Redesigning a minibinder against a HesB-like protein

A tryptophan, with its broad ring and hydrogen-bonding nitrogen, marked the modelled binding site on the HesB-like protein of Ligilactobacillus equi. A helical minibinder of 64 residues was varied against this site. The structures and outcomes below all came from computational prediction, and binding was never measured.

Target sequence: MTLEVMPDAALWFKKEFGFTNGGNIRIYPKIYGGIPTIFPNYYLGIKSQPVTEDGVVVETAVGVSFQILENDTWILNDFDLRLELENNDIKYHFIPHEGVSLDAVSGASAH

Starting binder: SRRRVERVFREFLRSARRKGVELSEEELRNKREIIERFISQGHSEEYVMELLEDFIEDVIKAMQ

The two are predicted to dock like this:
């Protein structure tokens, strides 16, 4: 499971959240009102909260860390997540692991 | 199983009622389906309740 935050994206978040001396951003699944994903049943949420030793933590050169808690890491079972700054907006890229078919992953539904 | 889904759904309804959030029948069906999906995927009842509480809080914020 890999979370990658490109330098320009990390700086954007530092500025956007007003972090001056550190800071931690949690990425988590939401069932309402978040950032659309390639998964039809949930979104991504972004919020500031104190860093913990749980899950995946990525520290960046600008002093801001990004965290996915252990219980949330299932969103990276078949994909890596990369955050990039593109056209003054953060892009959330789900990058399939080798051999993962997007049709096979997106077809599962409990409906 | 069906018992775990029913427990989570009841707790969700209690939490929504306690916080003054009224949900349409369509929203209730949607949330039951989400509970069924996450429980069937092996997520704990506590984790699914956290997702539902986050939803309730979002609704409250939208009500202002």
């Amino acid at each position: 499971m890999t979370l990658e935050v490109m330098p320009d994206a990390a700086l954007w978040f530092k500025k956007e959240f007003g972090f001056t001396n550190g800071g931690n951003i949690r990425i988590y699944p939401k069932i309402y009102g978040g950032i659309p994903t390639i998964f039809p049943n949930y979104y991504l949420g972004i919020k500031s909260q104190p860093v913990t030793e749980d899950g995946v933590v990525v520290e960046t050169a600008v002093g801001v860390s990004f965290q996915i808690l252990e219980n949330d890491t299932w969103i990276l079972n078949d994909f890596d997540l990369r955050l990039e700054l593109e056209n003054n907006d953060i892009k959330y890229h789900f990058i399939p692991h080798e051999g993962v078919s997007l049709d096979a992953v997106s077809g599962a539904s409990a409906h | 199983s069906r018992r775990r889904v029913e427990r989570v759904f009841r707790e969700f309804l209690r939490s929504a009622r306690r916080k003054g959030v009224e949900l349409s029948e369509e929203e209730l069906r949607n949330k039951r389906e989400i509970i069924e999906r996450f429980i069937s995927q092996g997520h704990s009842e506590e984790y699914v309740m956290e997702l539902l509480e986050d939803f309730i809080e979002d609704v409250i914020k939208a009500m202002q």

At the start, binder residues Phe38, His43 and Tyr47 gathered around that tryptophan, target Trp74. The binder's third helix also lay against a target loop bearing Lys30, Ile31 and Tyr32. Each round made replacements in the baseline, the best design so far. Residues below belong to the binder unless assigned to the target.

Round 1 changed Phe38 to Thr in the second helix, and Tyr47 to Phe, Leu52 to Gln and Phe55 to Val in the third. Tyr47 had hydrogen-bonded to target Asp72, Trp74 and the Asn71 backbone, while Phe55 had covered target Ile31 and Tyr32. Predicted binding was far weaker, and the variant could not be placed reliably. Losing the tyrosine hydroxyl and the rings at 38 and 55 plausibly cost both hydrogen bonding and packing.

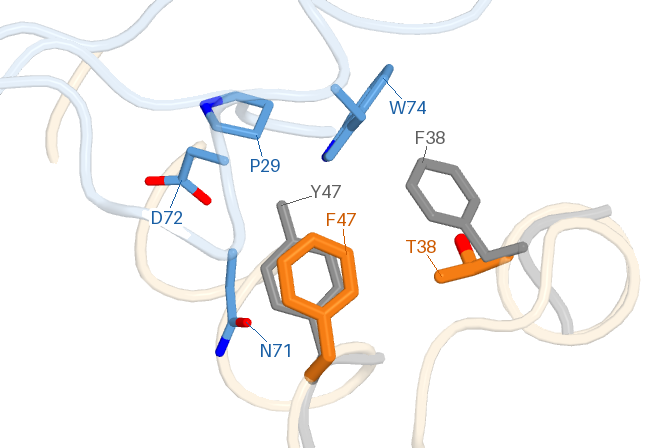
Tyr47 to Phe and Phe38 to Thr are overlaid on the earlier pose, with old side chains gray, new ones orange, and target Pro29, Asn71, Asp72 and Trp74 blue. Dashes in these pictures mark polar contacts in a single prediction; only those that persist from model to model count as bonds in the text.

Round 2 combined Ala16 to Leu, Ser40 to Gly, His43 to Lys and Phe55 to Tyr. Only His43, in a loop beside target Trp74, and Phe55 had made steady contact. Predicted binding was about the same, so the starting design stayed. Lys43 still lay against target Trp74 and Tyr55 against target Ile31 and Tyr32, suggesting that both could stand in for their predecessors.

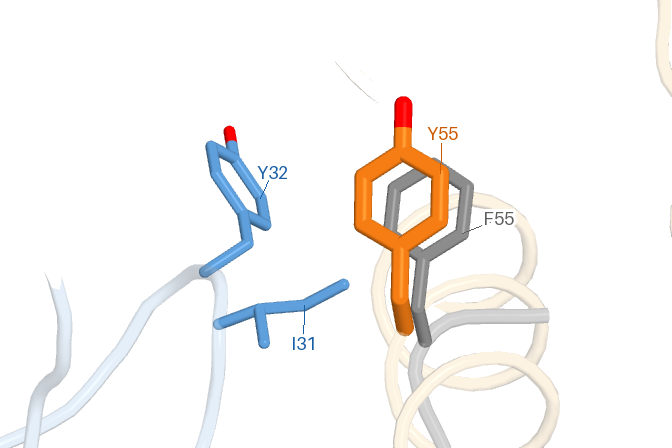
Phe55 to Tyr is shown beside target Ile31 and Tyr32.

Round 3 introduced Gln41 to Arg in the second helix, with Leu52 to Phe, Phe55 to Tyr and Val59 to Ile in the third. Gln41 and Val59 had lacked steady partners, and Leu52 had only grazed target Ile31, which Phe55 covered. Predicted binding became stronger, and this variant became the baseline. Arg41 reached target His111, Phe52 met target Ile31, Ile59 met target Tyr32, and Tyr55 kept the old ring's contacts. The larger side chains probably added enough packing to offset contacts lost by Ile34 and Leu51, though no single replacement could be credited.

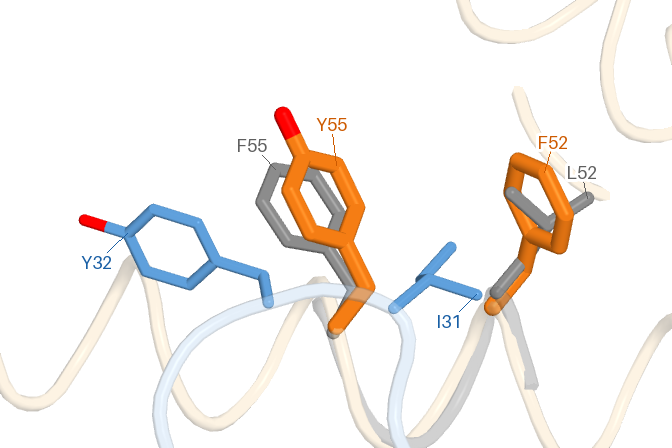
Phe55 to Tyr and Leu52 to Phe are shown with target Ile31 and Tyr32.

Round 4 changed only Ser24 to Pro, at a loop position with no lasting target contact. Predicted binding was stronger, and the proline was carried forward. It made no steady contact either, so the contacts did not explain the gain. Proline restricts the backbone and may have steadied the loop.

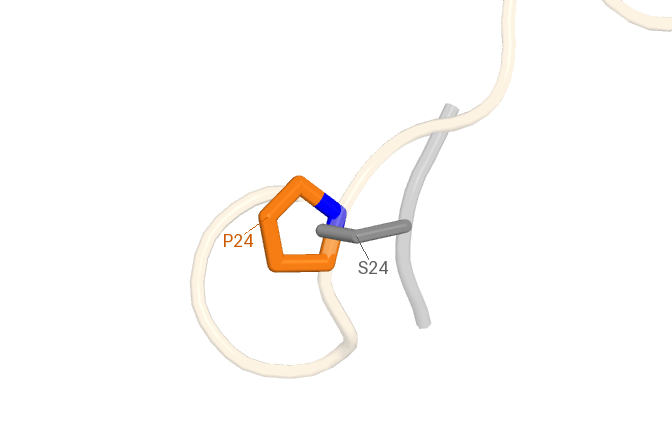
Ser24 to Pro is shown with no target residue near enough to draw.

Round 5 tried Arg37 to Lys, Phe38 to Tyr, Asp54 to Phe and Ile59 to Val. In the baseline, Arg37 brushed target Tyr42 and His111, Phe38 rested against both and target Trp74, and Asp54 formed a salt bridge with target Lys30. The result was much weaker predicted binding. Phe54 lay against target Arg26 and Tyr28, Tyr38 left the tryptophan and hydrogen-bonded to the backbone of target Asn41, and Val59 fell short of target Tyr32. The new contacts apparently could not repay the lost charge pair and packing.

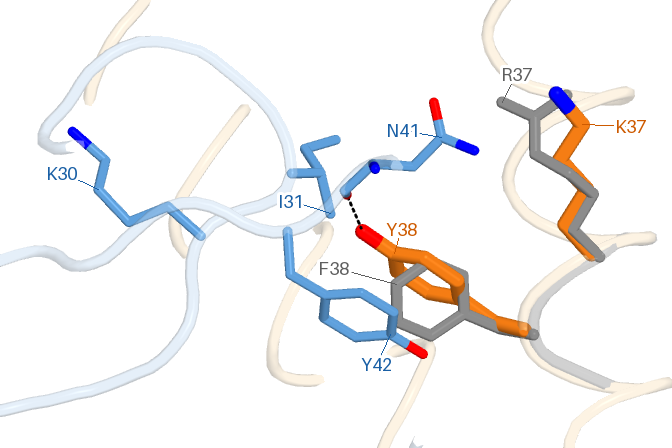
Phe38 to Tyr and Arg37 to Lys appear near target Lys30, Ile31, Asn41 and Tyr42, with the old binder overlaid on the new pose.

Round 6 changed Lys31 to Arg, Arg41 to Leu, Leu51 to Met and Ile59 to Val. The binder's Lys31 had leaned on target Ile31, and Leu51 had skimmed target Pro29 and Ile31. Predicted binding weakened sharply. Met51 settled against target Pro29, but Arg31 made only slight contact, and Leu41 and Val59 had no steady partners. Packing lost at several points probably outweighed the methionine's gain.

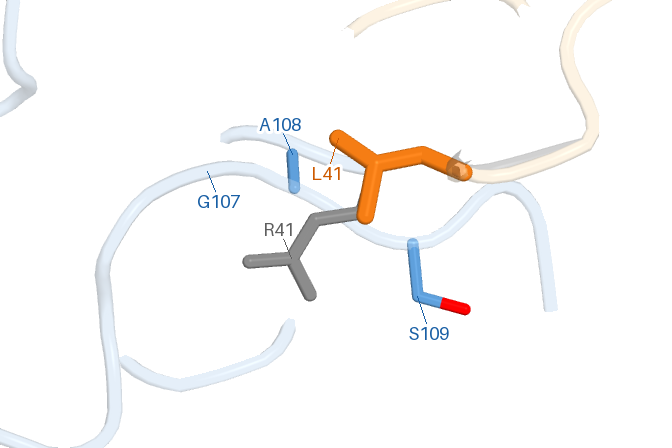
Arg41 to Leu appears near target Gly107, Ala108 and Ser109, with the old binder overlaid on the new pose.

Round 7 brought Phe38 to Leu, Arg41 to Lys, Phe52 to Leu and Asp58 to Tyr. Asp58, in the third helix, had paired with target Lys30 while touching target Tyr32. Binding was predicted to be far weaker. Leu38 kept contact with target Trp74 and Leu52 with target Ile31, but Lys41 and Ile59 were disengaged. Tyr58 lay against target Tyr32 and Gly33 without a charge to offer the target lysine, a likely part of the loss.

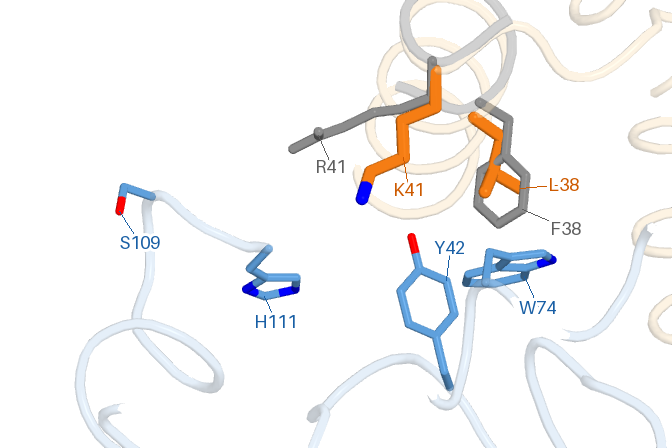
Phe38 to Leu and Arg41 to Lys are shown with target Tyr42, Trp74, Ser109 and His111.

Round 8 combined Arg37 to Leu, Arg41 to His, Leu51 to Val and Tyr55 to Asn. Arg37 and Leu51 had made glancing contacts, whereas Arg41 had rested on target His111 and Tyr55 on target Ile31 and Tyr32. Predicted binding was much weaker, with no dependable model of the complex. Small, polar asparagine may have been a poor substitute for a ring over that nonpolar surface.

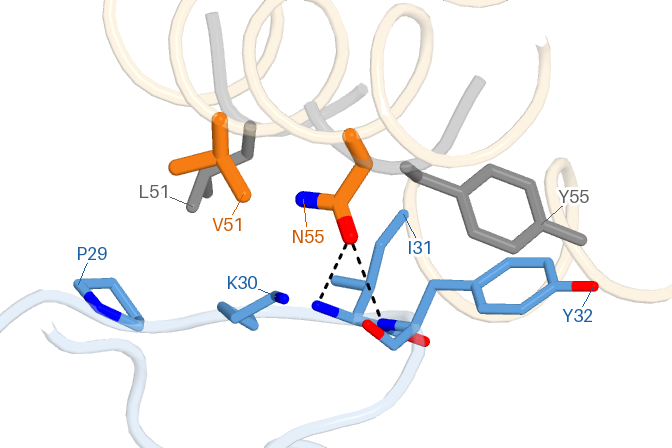
Tyr55 to Asn and Leu51 to Val are shown with target Pro29, Lys30, Ile31 and Tyr32.

Round 9 changed Ser1 to Pro, Arg37 to Met, Phe52 to Leu and Ile59 to Val. Ser1 had no steady partner, while Phe52 and Ile59 had touched target Ile31 and Tyr32, respectively. Far weaker predicted binding followed. Met37 found target Asn41 and Leu52 stayed on target Ile31, but Val59 lost its contact, Phe38 left target Tyr42 and His111, and Arg41 also left that histidine. As in rounds 5 and 6, shortening residue 59 may have contributed.

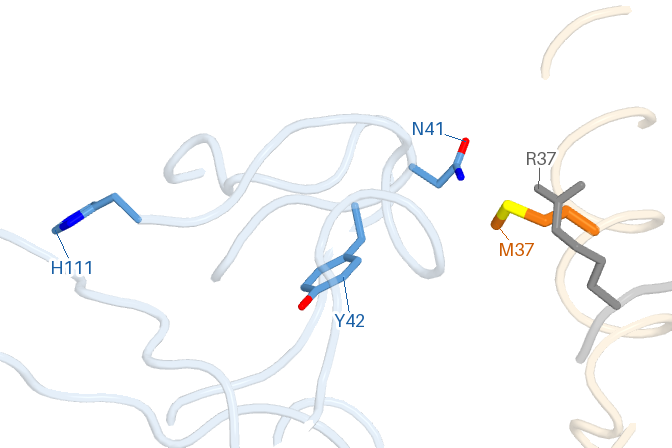
Arg37 to Met is shown with target Asn41, Tyr42 and His111.

Round 10 tried Phe38 to Leu, His43 to Tyr, Leu51 to Glu and Asp58 to His. Phe38 and His43 had both touched target Trp74 and His111, and Asp58 had paired with target Lys30. Predicted binding was far weaker, and the binder shifted on the target. Tyr43 hydrogen-bonded to target Asp72 and Trp74, while Tyr47 lost its bond to the target Asn71 backbone. The missing salt bridge at 58 and the charge of Glu51 against nonpolar target Ile31 were plausible costs.

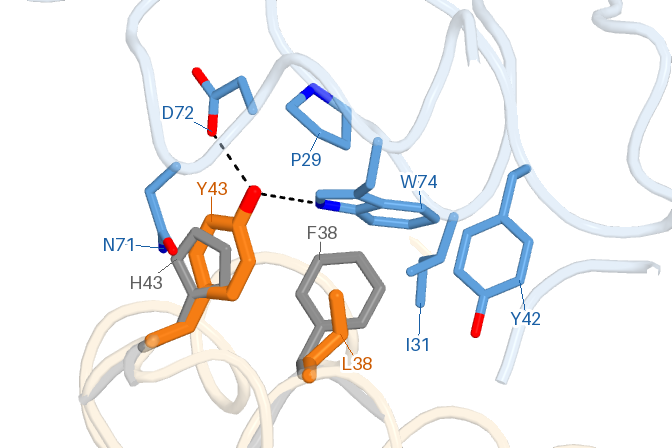
His43 to Tyr and Phe38 to Leu appear near target Tyr42, Asn71, Asp72 and Trp74, with the old binder overlaid on the new pose.

Round 11 introduced Arg3 to Glu, Arg37 to Asp, Phe38 to Leu and His43 to Leu. Arg3, in the first helix, had no steady contact, Arg37 had brushed target Tyr42, and the other two had flanked target Trp74. Predicted binding was stronger, and all four replacements entered the baseline. Asp37 hydrogen-bonded to target Tyr42, which Leu38 also touched, and Ile34 reached target Asn41. Both leucines lay against target Trp74, joined by Arg41, which left target His111. The new bond and the enclosure of the tryptophan probably helped together. Leu38 had also appeared in rounds 7 and 10, so it was no guarantee of improvement.

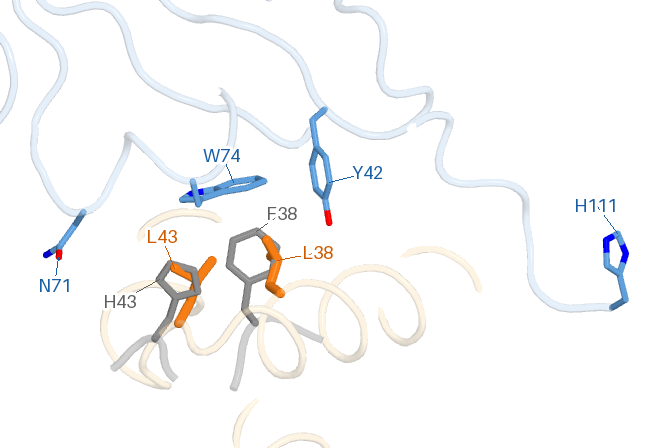
Phe38 to Leu and His43 to Leu are shown with target Tyr42, Asn71, Trp74 and His111.

Round 12 changed Asn30 to His, Arg41 to Val, Phe52 to Leu and Tyr55 to Asp. Asn30 had grazed target Asn41, Arg41 had lain on target Trp74, and both rings had met target Ile31. Predicted binding weakened greatly. Val41 did not reach the tryptophan, and Asp37 lost its hydrogen bond. Asp55 still touched target Ile31 and Tyr32, but shielding a carboxylate from water there was probably costly.

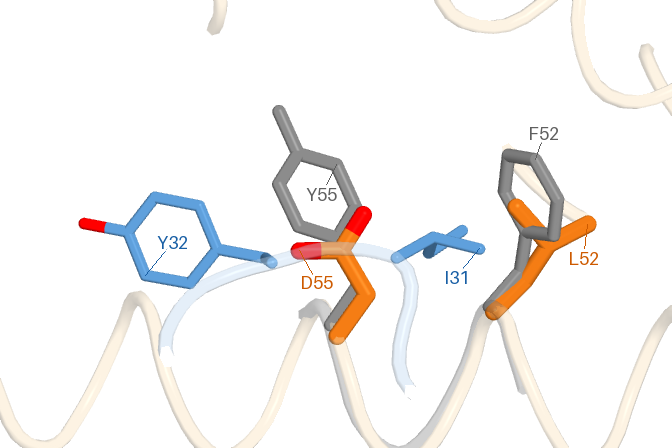
Tyr55 to Asp and Phe52 to Leu are shown with target Ile31 and Tyr32.

Round 13 made one replacement, Phe52 to Val, where the ring had rested on target Ile31. Predicted binding was essentially unchanged, and the baseline stood. Val52 kept the contact and Ile34 joined it, suggesting that a ring was not required here.

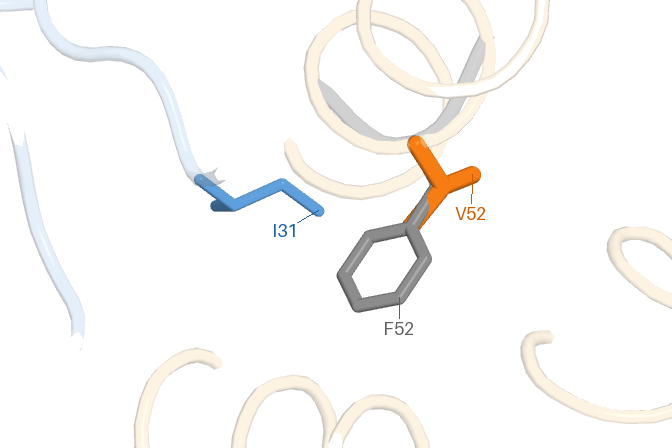
Phe52 to Val is shown beside target Ile31.

Round 14 changed the same partner of target Ile31, this time Phe52 to Ile. The prediction showed binding neither clearly stronger nor weaker, and Phe52 stayed. Ile52 only skimmed target Ile31, but Ile34 again made contact there, perhaps compensating.

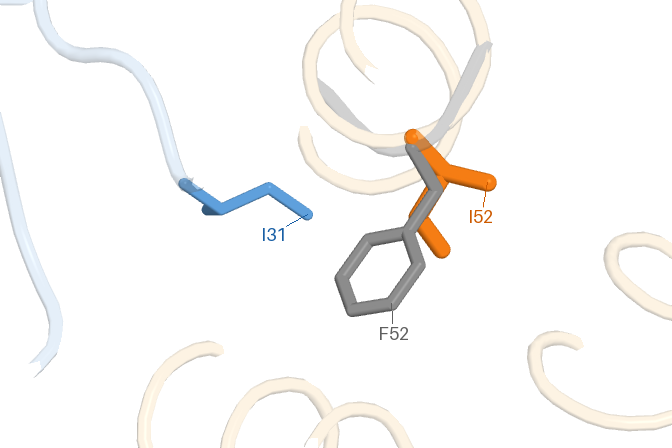
Phe52 to Ile is shown beside target Ile31.

Round 15 combined Glu3 to Arg, Pro24 to Ser, Phe52 to Leu and Tyr55 to Phe. The first two had no steady contacts, Phe52 had touched target Ile31, and Tyr55 had covered target Ile31 and Tyr32. Predicted binding held about level, leaving the baseline in place. Leu52 and Phe55 preserved those contacts, so the hydroxyl at 55 seemed dispensable. Proline was removed without evident cost, so its earlier benefit may have depended on the surrounding sequence.

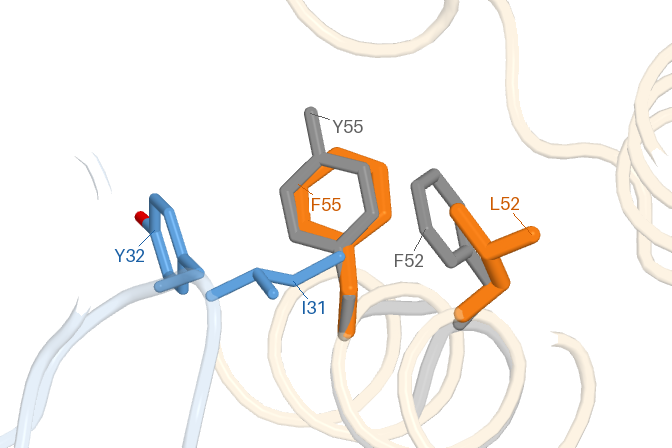
Tyr55 to Phe and Phe52 to Leu are shown with target Ile31 and Tyr32.

Round 16 tried Leu38 to Ala, Arg41 to Leu, Leu43 to Ser and Phe52 to Val. The first three had surrounded target Trp74, and Phe52 had touched target Ile31. Predicted binding was far weaker, and the binder moved. None of the new side chains met the tryptophan, Asp37 lost its hydrogen bond, and Tyr47 lost its packing on target Trp74 and its bond to the target Asn71 backbone. Since Val52 alone had been neutral, the replacements around the tryptophan were the likely cause.

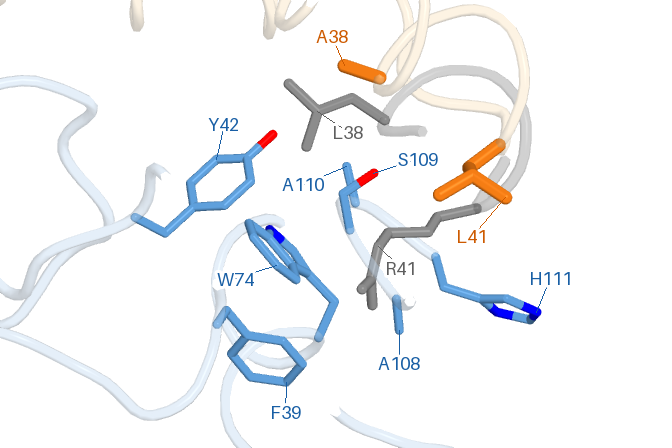
Arg41 to Leu and Leu38 to Ala are shown with target Tyr42, Trp74, Ala108 and Ser109.

The best design overall came from round 11 and carried the replacements of rounds 3, 4 and 11. Its interface was modelled with confidence, and its predicted binding was far stronger than that of the starting binder.

Final binder: SRERVERVFREFLRSARRKGVELPEEELRNKREIIEDLISRGLSEEYVMELFEDYIEDIIKAMQ

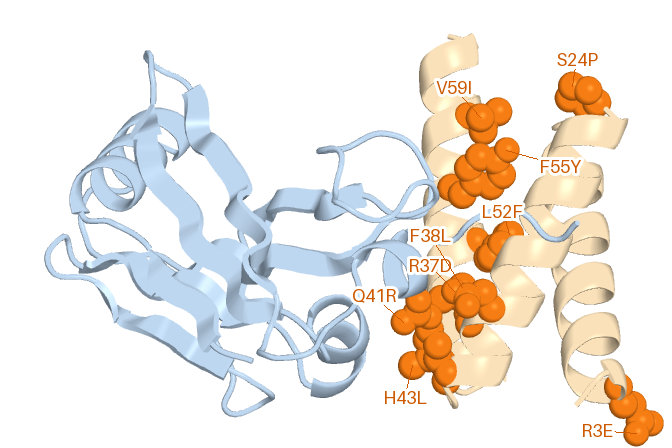
The final complex is shown with the target pale blue, the binder pale orange, and side chains that differ from the start as orange spheres.

Taken together, the predictions favored a binder that covered two patches. Around target Trp74, they favored leucines at 38 and 43, a long arginine at 41, and Tyr47 for both packing and hydrogen bonds, with Asp37 bonding to nearby target Tyr42. Along target Lys30, Ile31 and Tyr32, they favored aspartates at 54 and 58 for the lysine, an aromatic ring at 55 and isoleucine at 59, while position 52 accepted several nonpolar side chains. Most of these preferences were inferred from grouped replacements. On that evidence, the changes to avoid were shrinking the side chains around the tryptophan to small ones, removing either aspartate from the lysine, shortening residue 59, and putting a small or charged residue in place of the ring at 55.